# Side-chain substitutions in a minibinder against a DUF1876 protein

The only tryptophan in the target sequence lies on an exposed β-strand, alongside a helix rich in leucine and isoleucine. Strand and helix together formed the site for an 82-residue minibinder against this DUF1876 domain-containing protein from Nonomuraea turkmeniaca. Every structure and every verdict on binding came from computation, and none from measurement.

Target: MADKQWSIQIDIAETGDLATAYVTLTSPADVRLTGCGEAHRNPADPPAPRIGEELAVGRALIDLTGKLLGVATNDVRENVRSAH

Starting binder: MKISIKVPKKLKDLIETALENLKKEFPKNIKVKISVKEADDGENVIFEIDVDDDDDDDDDKDLIFIFLFLLKEAVKILNKLS

Folding the sequences together gives this model.
């Protein structure tokens, strides 16, 4: 069976009105990238479960995507690593 | 390429909708299979995504495409909440 498997883990921690999300991408070579995002629940908002958590996850995904795209962009142009 | 996404159960519908929309965006010559199951911990669900294209060199591009699509869905959520 082919072993090219990527794993994504999403974890959410809440403390009071603060939701923090961590999105961890694990490559097949066990290299890990983590994005982090935060969101505060506004007490004046209507009672809608998970709004703060969904915001935090979205922000964590944006953070991780930026890191991943940075790696891909550098790989195309920054193959200069062989050039010391 | 196989991708495993483990998320809290509360996010199941969000991720499932995003992945179904993603599947529609792949060219028809790329086979995308998505399955979902509950994790053994009772708190998470696991999505398994199998992307079978005929060119193994495209795995990085397929991963980038998936992340960009997930970002697009996350931006839609941010816009709803602002």
């Amino acid at each position: 069976m082919a072993d090219k498997q990527w794993s994504i883990q999403i974890d959410i921690a809440e403390t009071g009105d603060l939701a923090t999300a961590y999105v961890t991408l694990t490559s097949p070579a066990d290299v890990r990238l983590t994005g982090c995002g935060e969101a505060h629940r506004n007490p004046a908002d209507p009672p809608a479960p998970r709004i703060g958590e969904e915001l935090a996850v979205g922000r964590a995904l944006i953070d991780l995507t930026g890191k991943l795209l940075g790696v891909a962009t550098n790989d195309v142009r920054e193959n200069v690593r062989s050039a010391h | 390429m196989k991708i495993s996404i483990k998320v809290p159960k509360k996010l199941k519908d969000l991720i499932e909708t995003a992945l179904e929309n993603l599947k529609k965006e792949f060219p028809k010559n790329i086979k995308v299979k998505i399955s979902v199951k509950e994790a053994d911990d009772g708190e998470n669900v696991i999505f398994e995504i199998d992307v079978d294209d005929d060119d193994d060199d495209d795995d990085d591009k397929d991963l980038i495409f998936i992340f960009l699509f997930l970002l697009k869905e996350a931006v839609k959520i941010l816009n709803k909440l602002s």

In the starting model, the binder's first strand paired with the target strand through backbone hydrogen bonds to target K4, W6, I8 and I10. The start of its first helix met target R50, E53 and I12, and its second helix lay along the target helix from I51 to L68. Each mutant was built on, and compared with, the best design so far, called the template. Residues below belong to the binder unless marked as the target's.

## The paired strand and the second helix

The first mutant combined S4→V with L78→V and was predicted to score above the starting design. V4 kept the backbone hydrogen bonds to target W6 and I8 and added packing on target Q5. In the second helix, V78 still met target L55 and now also lay against target G58, while A74 gained contact with target L61 and I62. Valine favors strands, and its short side chain may have let the helices sit closer, but neither substitution was tested alone. This mutant became the template.

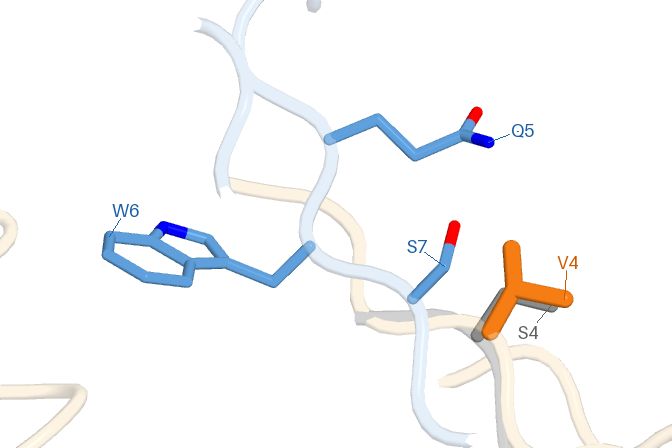
S4→V near target Q5, W6 and S7, with the old side chain gray, the new one orange and target residues blue, as in the other close-ups. Dashes in these pictures mark polar contacts in a single prediction; the text goes by what most predictions agree on, which may be fewer bonds.

P8→L, I15→P and D59→R together came out far behind in the prediction, and the template stood. P8 had packed on target I10, I15 had grazed that residue, and D59 had rested against target K4. The model could not place the mutant with confidence, so its contacts were unknown. A proline inside the first helix could have disrupted the fold, and an arginine beside a target lysine could have been repelled.

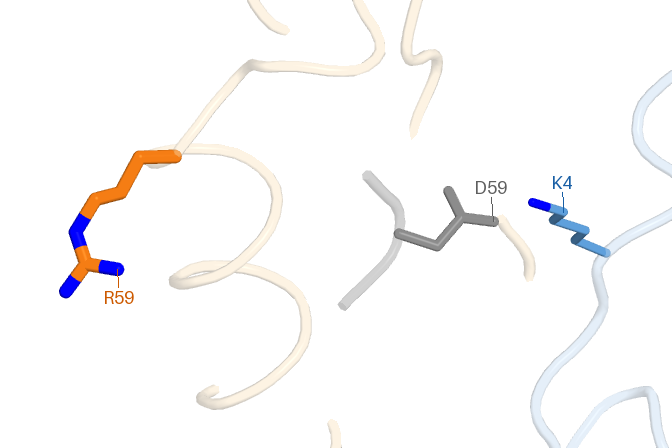
D59→R beside target K4, with the mutant laid onto the earlier design's pose.

The single substitution L71→H was predicted to be helpful and was carried forward. Like the leucine, the histidine packed on target I62 and T65 from the middle of the second helix. Elsewhere, I3 reached target I8 and V78 reached target R59, while K6 lost contact with target Q9. A flat, partly polar ring plausibly suited a spot between an isoleucine and a threonine, although no new hydrogen bond appeared in this model.

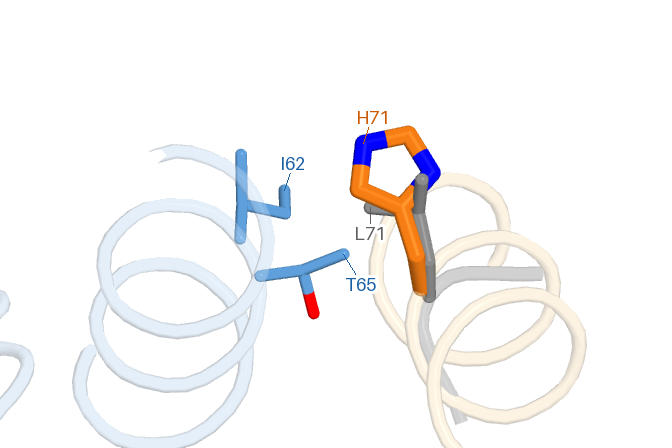
L71→H beside target I62 and T65.

A mutant carrying K2→I, H71→N and V78→W scored below the template in the prediction and was dropped. I2 preserved the strand pairing and packed on target Q5, and N71 hydrogen-bonded to target T65 and the backbone of target I62. W78 retained target L55 and R59 but lost G58. A74 and V75 both lost target I62, and A74 lost target L61 as well. The bulky tryptophan may have wedged the helices apart, outweighing any benefit from the new hydrogen bonds.

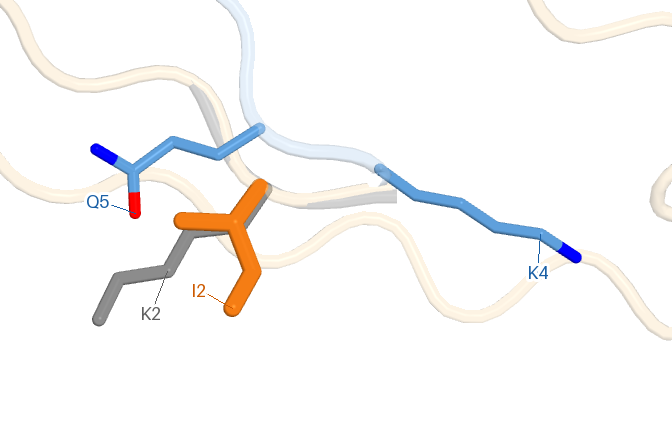
K2→I beside target K4 and Q5.

With V7→A and F67→M, the binder was more likely to bind, by the model, and both substitutions entered the template. A7 packed on target I10 as the valine had. F67 had reached target I8, L25, L64 and L68, whereas M67 kept only the last two. K6 regained target Q9, and I64 came against target L68. Smaller side chains may have eased crowding, though the contacts did not establish which substitution mattered.

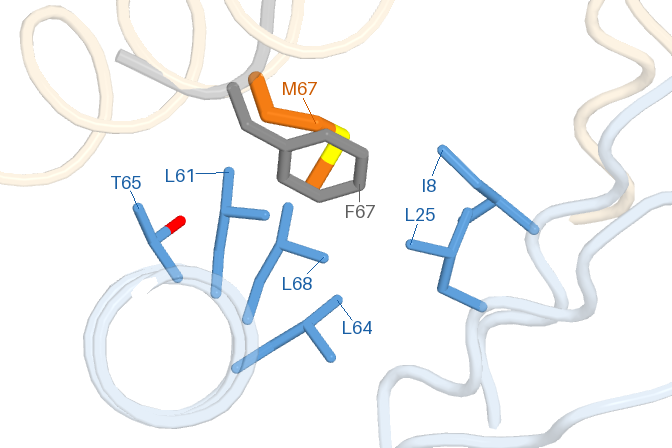
F67→M among target I8, L25, L61, L64, T65 and L68.

## The ends of the helices

The predicted effect of K10→S with V75→T was neutral, so the template was kept. At the start of the first helix, K10 had formed a salt bridge with target E53. Serine replaced this with a hydrogen bond and packed on target R50, suggesting that a polar contact could stand in for the charge pair. In the second helix, T75 only brushed target I62, on which the valine had packed.

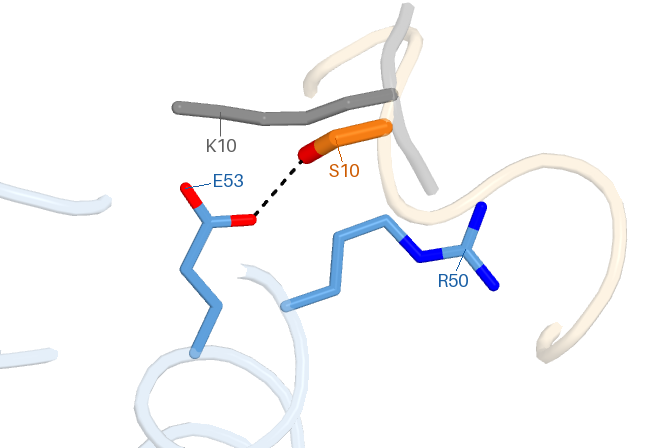
K10→S beside target R50 and E53.

D59→Q and D60→Q, at the start of the second helix, were predicted to be harmless but brought no gain, and were not retained. Q59 kept the aspartate's contact with target W6, packed on target K4 and hydrogen-bonded to its backbone. Position 60 was marginal to the interface with either side chain. The two negative charges therefore seemed dispensable, despite the nearby target lysine.

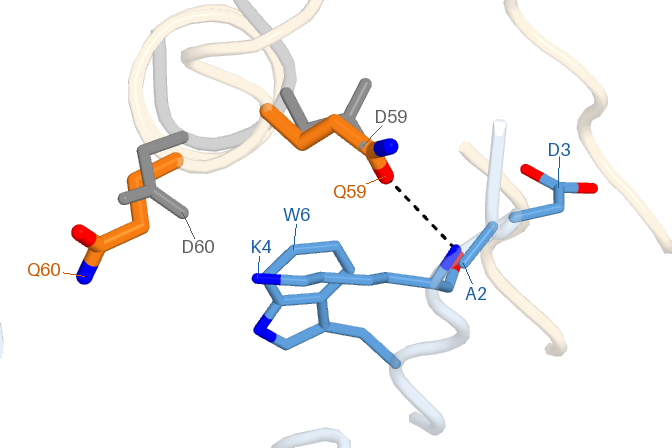
D59→Q and D60→Q near target A2, D3, K4 and W6.

The pair D56→H and L81→V was predicted to be harmful and was set aside. Loop position 56 had no stable contact with the target before or after. At the far end of the second helix, V81 packed on target I51 just as the leucine had. The contacts did not explain the loss, although valine offers less hydrophobic surface and is less suited to a helix.

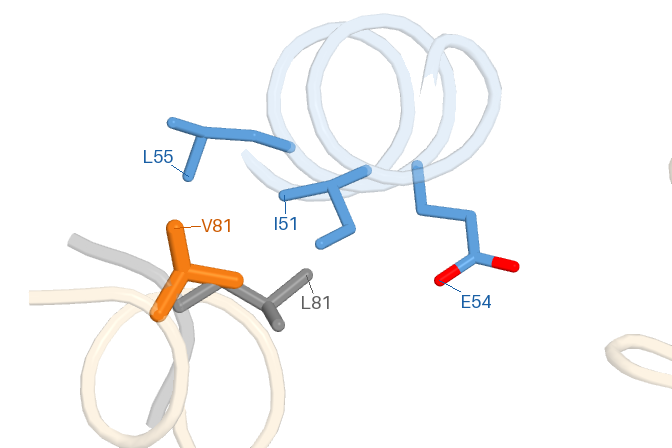
L81→V near target I51, E54 and L55.

## The flanks of the helices and strand

L70→H alone made the binder far less likely to bind, by the model, and leucine was kept. L70 had only skimmed target L61, whereas the histidine packed on it. D59 gained a salt bridge with target K4 and L63 met target L68, but P8 lost target I12, D59 lost target W6 and I64 lost target L68. Pressing a polar ring against a leucine may have been costly, or L70 may have supported the binder's own core. The same substitution had been favored one position along, where a target threonine was within reach.

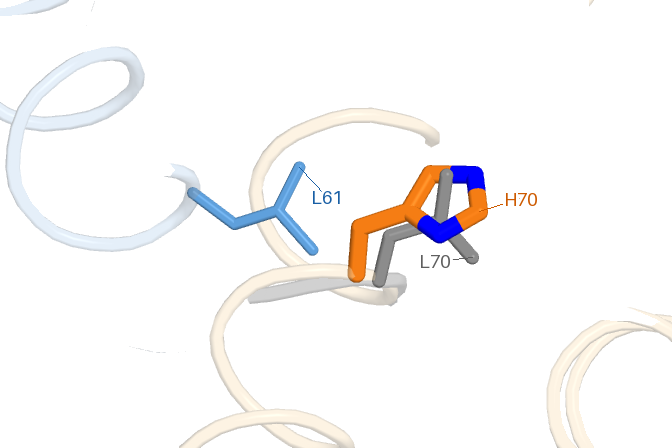
L70→H beside target L61.

V4→F scored level with the template in the prediction and was not adopted. The phenylalanine made the same backbone hydrogen bonds to target W6 and I8 and also packed on target Q5, while K2 lost its contact with that glutamine. The position apparently had room for a ring but nothing more to offer it.

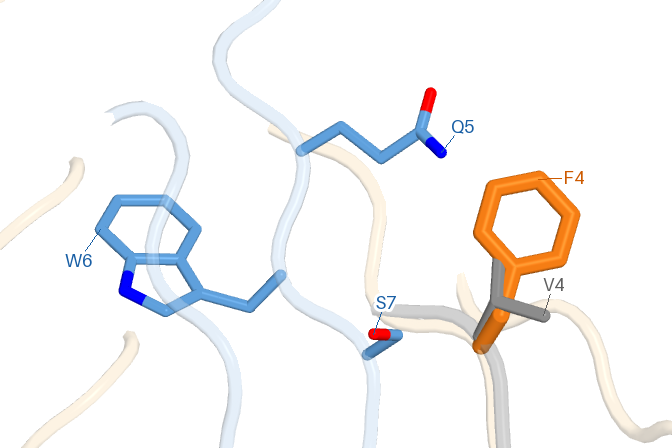
V4→F near target Q5, W6 and S7.

For L11→N, D59→E and S82→N together, the predicted effect was strongly negative, and the template was unchanged. L11 had packed on target I12 and V57 from the first helix, but asparagine made only glancing contact there. E59 left target W6 and scarcely reached target K4. The terminal N82 traded packing on target L55 for a hydrogen bond to target R59, which V78 no longer met. Loss of the hydrophobic anchor at position 11 was a plausible cause, but it was not isolated.

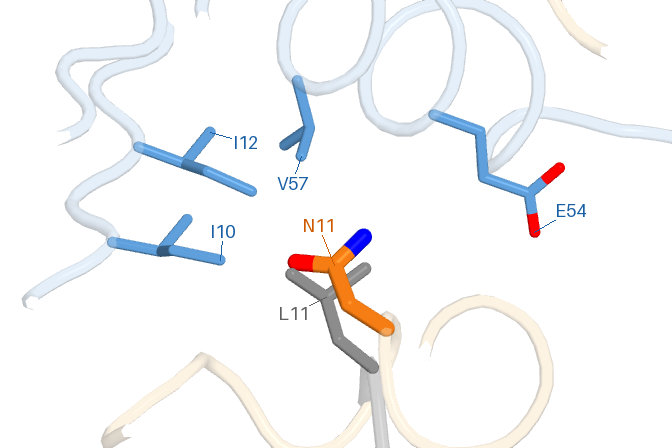
L11→N near target I10, I12, E54 and V57.

E16→K, L68→S and F69→L came out ahead in the prediction, and this mutant became the template. Positions 16 and 69 had no lasting target contact in either form. L68 had brushed target T65 and L69, and the serine brushed only the latter. The clearer changes were nearby: M67 moved from target L64 to T65, and H71 formed a hydrogen bond with that threonine. The effect was probably indirect, perhaps through a reseating of the second helix.

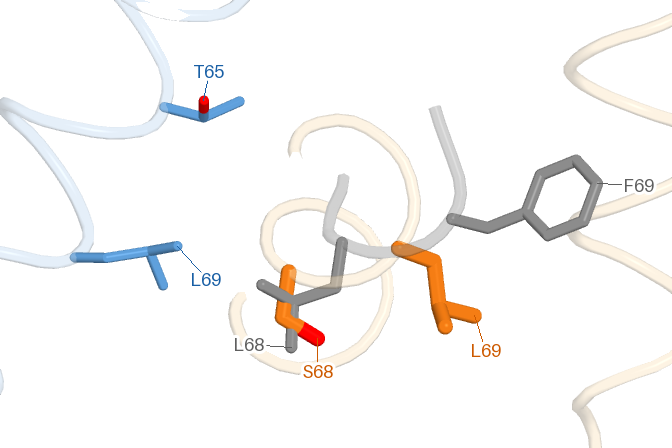
L68→S and F69→L near target T65 and L69.

## The first helix and the helix–helix contact

The model placed L14→F with S82→V below the template, and neither was kept. In the first helix, F14 retained contact with target E54 and extended to target V57, which L11 then lost. V82 packed on target L55 as serine had. I5 gained target I10, and L70 gained target L61 and T65, so added packing did not guarantee a better prediction. The larger ring may have displaced L11.

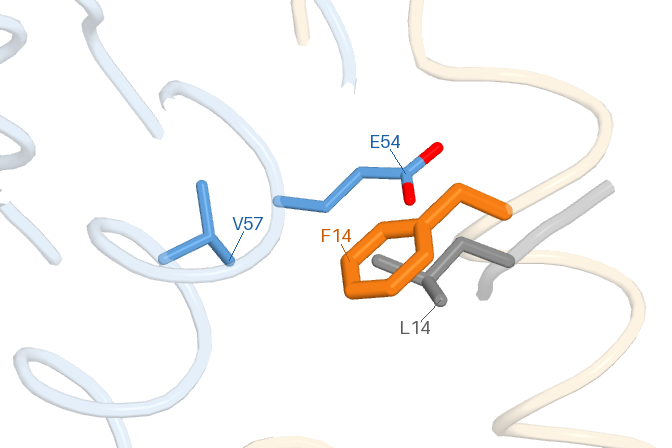
L14→F beside target E54 and V57.

K10→H was predicted to make no real difference, and lysine remained. Histidine gave up the salt bridge with target E53 but packed on and hydrogen-bonded to both E53 and target R50. L11 lost target V57 here too, so that loss alone was evidently tolerable. As with serine, a hydrogen-bonding side chain seemed sufficient at position 10.

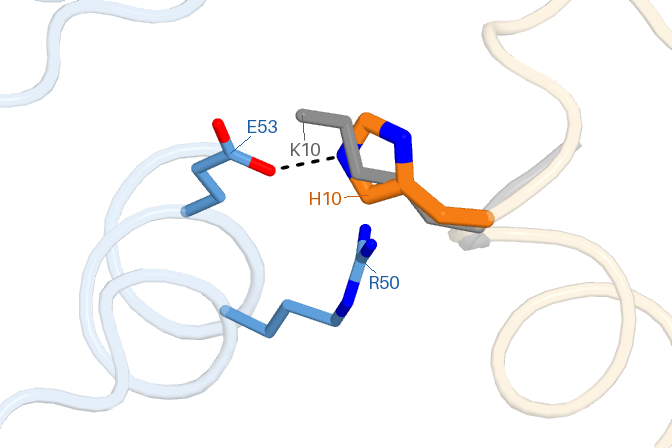
K10→H beside target R50 and E53.

K6→V with V78→S was predicted to be very harmful and was discarded. V6 preserved the backbone hydrogen bonds to target I8 and I10 and the packing on target Q9. V78 had nestled among target L55, G58, R59 and I62, whereas serine made only faint contact with L55. M67 shifted back to target L64, and H71 lost its hydrogen bond to target T65. Serine was probably too small and polar for this hollow, though a cost from K6→V could not be excluded.

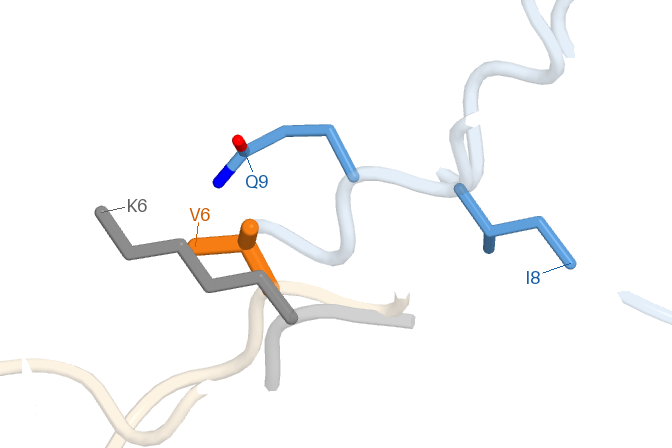
K6→V beside target I8 and Q9.

## The loops and the margins of the site

The predicted effect of F26→M was negligible, and the template was retained. Neither side chain at this loop position made steady contact with the target. L70 came to pack on target L61 and T65, with no apparent benefit.

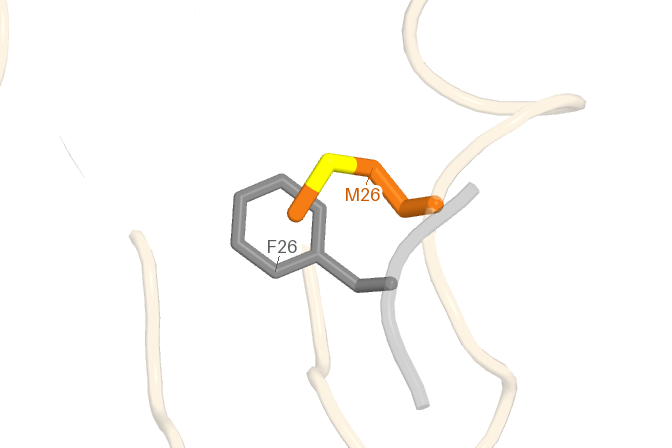
F26→M, with no target residue close enough to be drawn.

V75→T, now on its own, was predicted to be harmless without improving on the template, and was not carried forward. As before, threonine loosened the contact with target I62. That residue was also covered by H71, A74 and V78, which may have made the contribution of V75 expendable.

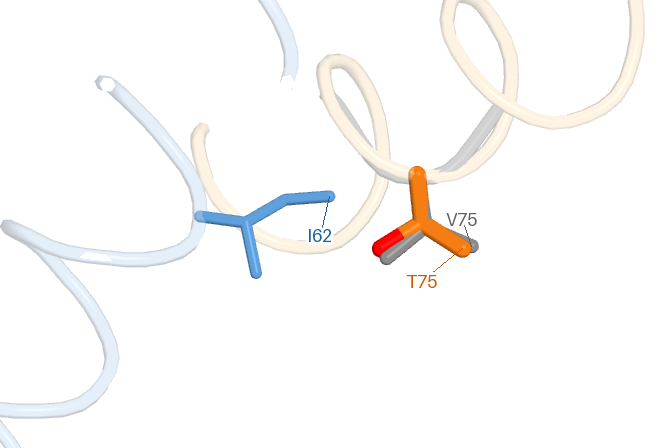
V75→T beside target I62.

The combination I5→Q, K6→V and S82→N came out behind in the prediction and was rejected. Q5 packed on target I8, as isoleucine had, and also reached target I10. V6 again kept the strand pairing, and N82 again exchanged target L55 for a hydrogen bond to target R59. Placing an amide against two isoleucines may have been unfavorable, but the other two substitutions had also appeared in lower-scoring mutants, so the cause remained open.

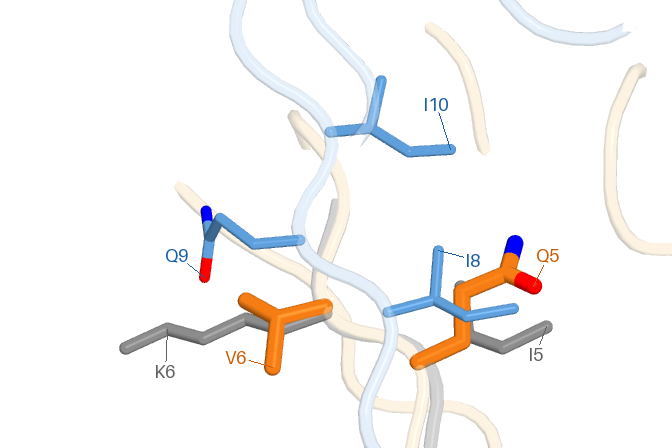
I5→Q and K6→V near target I8, Q9 and I10.

D59→E with A74→F left the binder about as likely to bind, by the model, and the template stayed. E59 lost target W6 and hydrogen-bonded to the backbone of target K4, but lay close to the like charge of target D3. F74 packed on the same target residues as alanine, G58, L61 and I62, and H71 gained a hydrogen bond to the backbone of target I62. The ring was apparently accommodated, although opposing effects could have cancelled. The result also argued against D59→E as the sole cause of the earlier large predicted loss.

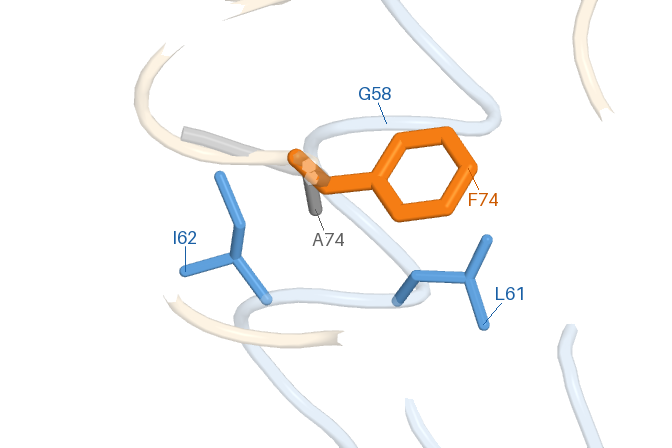
A74→F near target G58, L61 and I62.

## What the predictions favor at this site

The best design was the template established by E16→K, L68→S and F69→L, which also carried S4→V, V7→A, F67→M, L71→H and L78→V. Its predicted interface was confident and scored far above that of the starting design.

Final binder: MKIVIKAPKKLKDLIKTALENLKKEFPKNIKVKISVKEADDGENVIFEIDVDDDDDDDDDKDLIFIMSLLHKEAVKIVNKLS

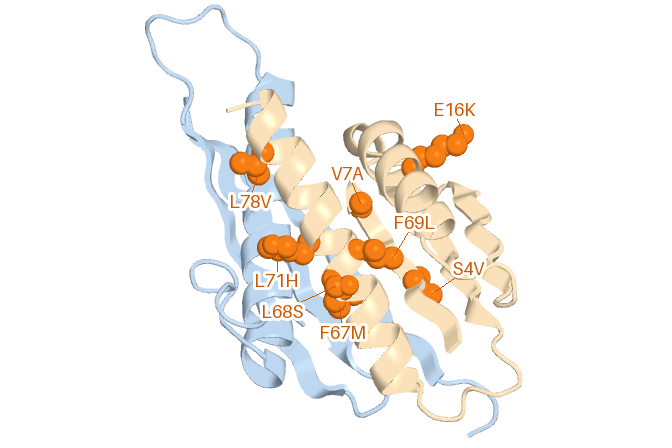
The whole final complex, with the target pale blue, the binder pale orange and the side chains that differ from the start as orange spheres.

The predictions favored a binder strand whose positions 2, 4 and 6 paired through the backbone with target K4, W6, I8 and I10. Valine or phenylalanine served at position 4. Nonpolar side chains covered the target's hydrophobic residues: M1 and L63 on target W6, I3 and I5 on target I8, A7 and P8 on target I10, and L11 on target I12 and V57.

Along the target helix, the favored pattern was methionine at 67 against target T65 and L68, histidine at 71 against target I62 and T65, compact valine at 78 over target L55 and G58, and leucine at 81 against target I51. Only the histidine's predicted gain was shown by a single substitution. Position 10 accepted lysine, serine or histidine opposite target E53, and positions 59, 60, 74 and 75 also allowed some variation.

The clearest substitution to avoid was histidine at 70. On weaker evidence, from combined mutants, the predictions also disfavored polar side chains at 5, 11 and 78, bulky rings at 14 and 78, valine at 6 or 81, replacement of S82, and proline within the first helix. Overall, the model preferred side chains that matched the size and polarity of the target surface they faced, and extra contacts alone did not reliably help.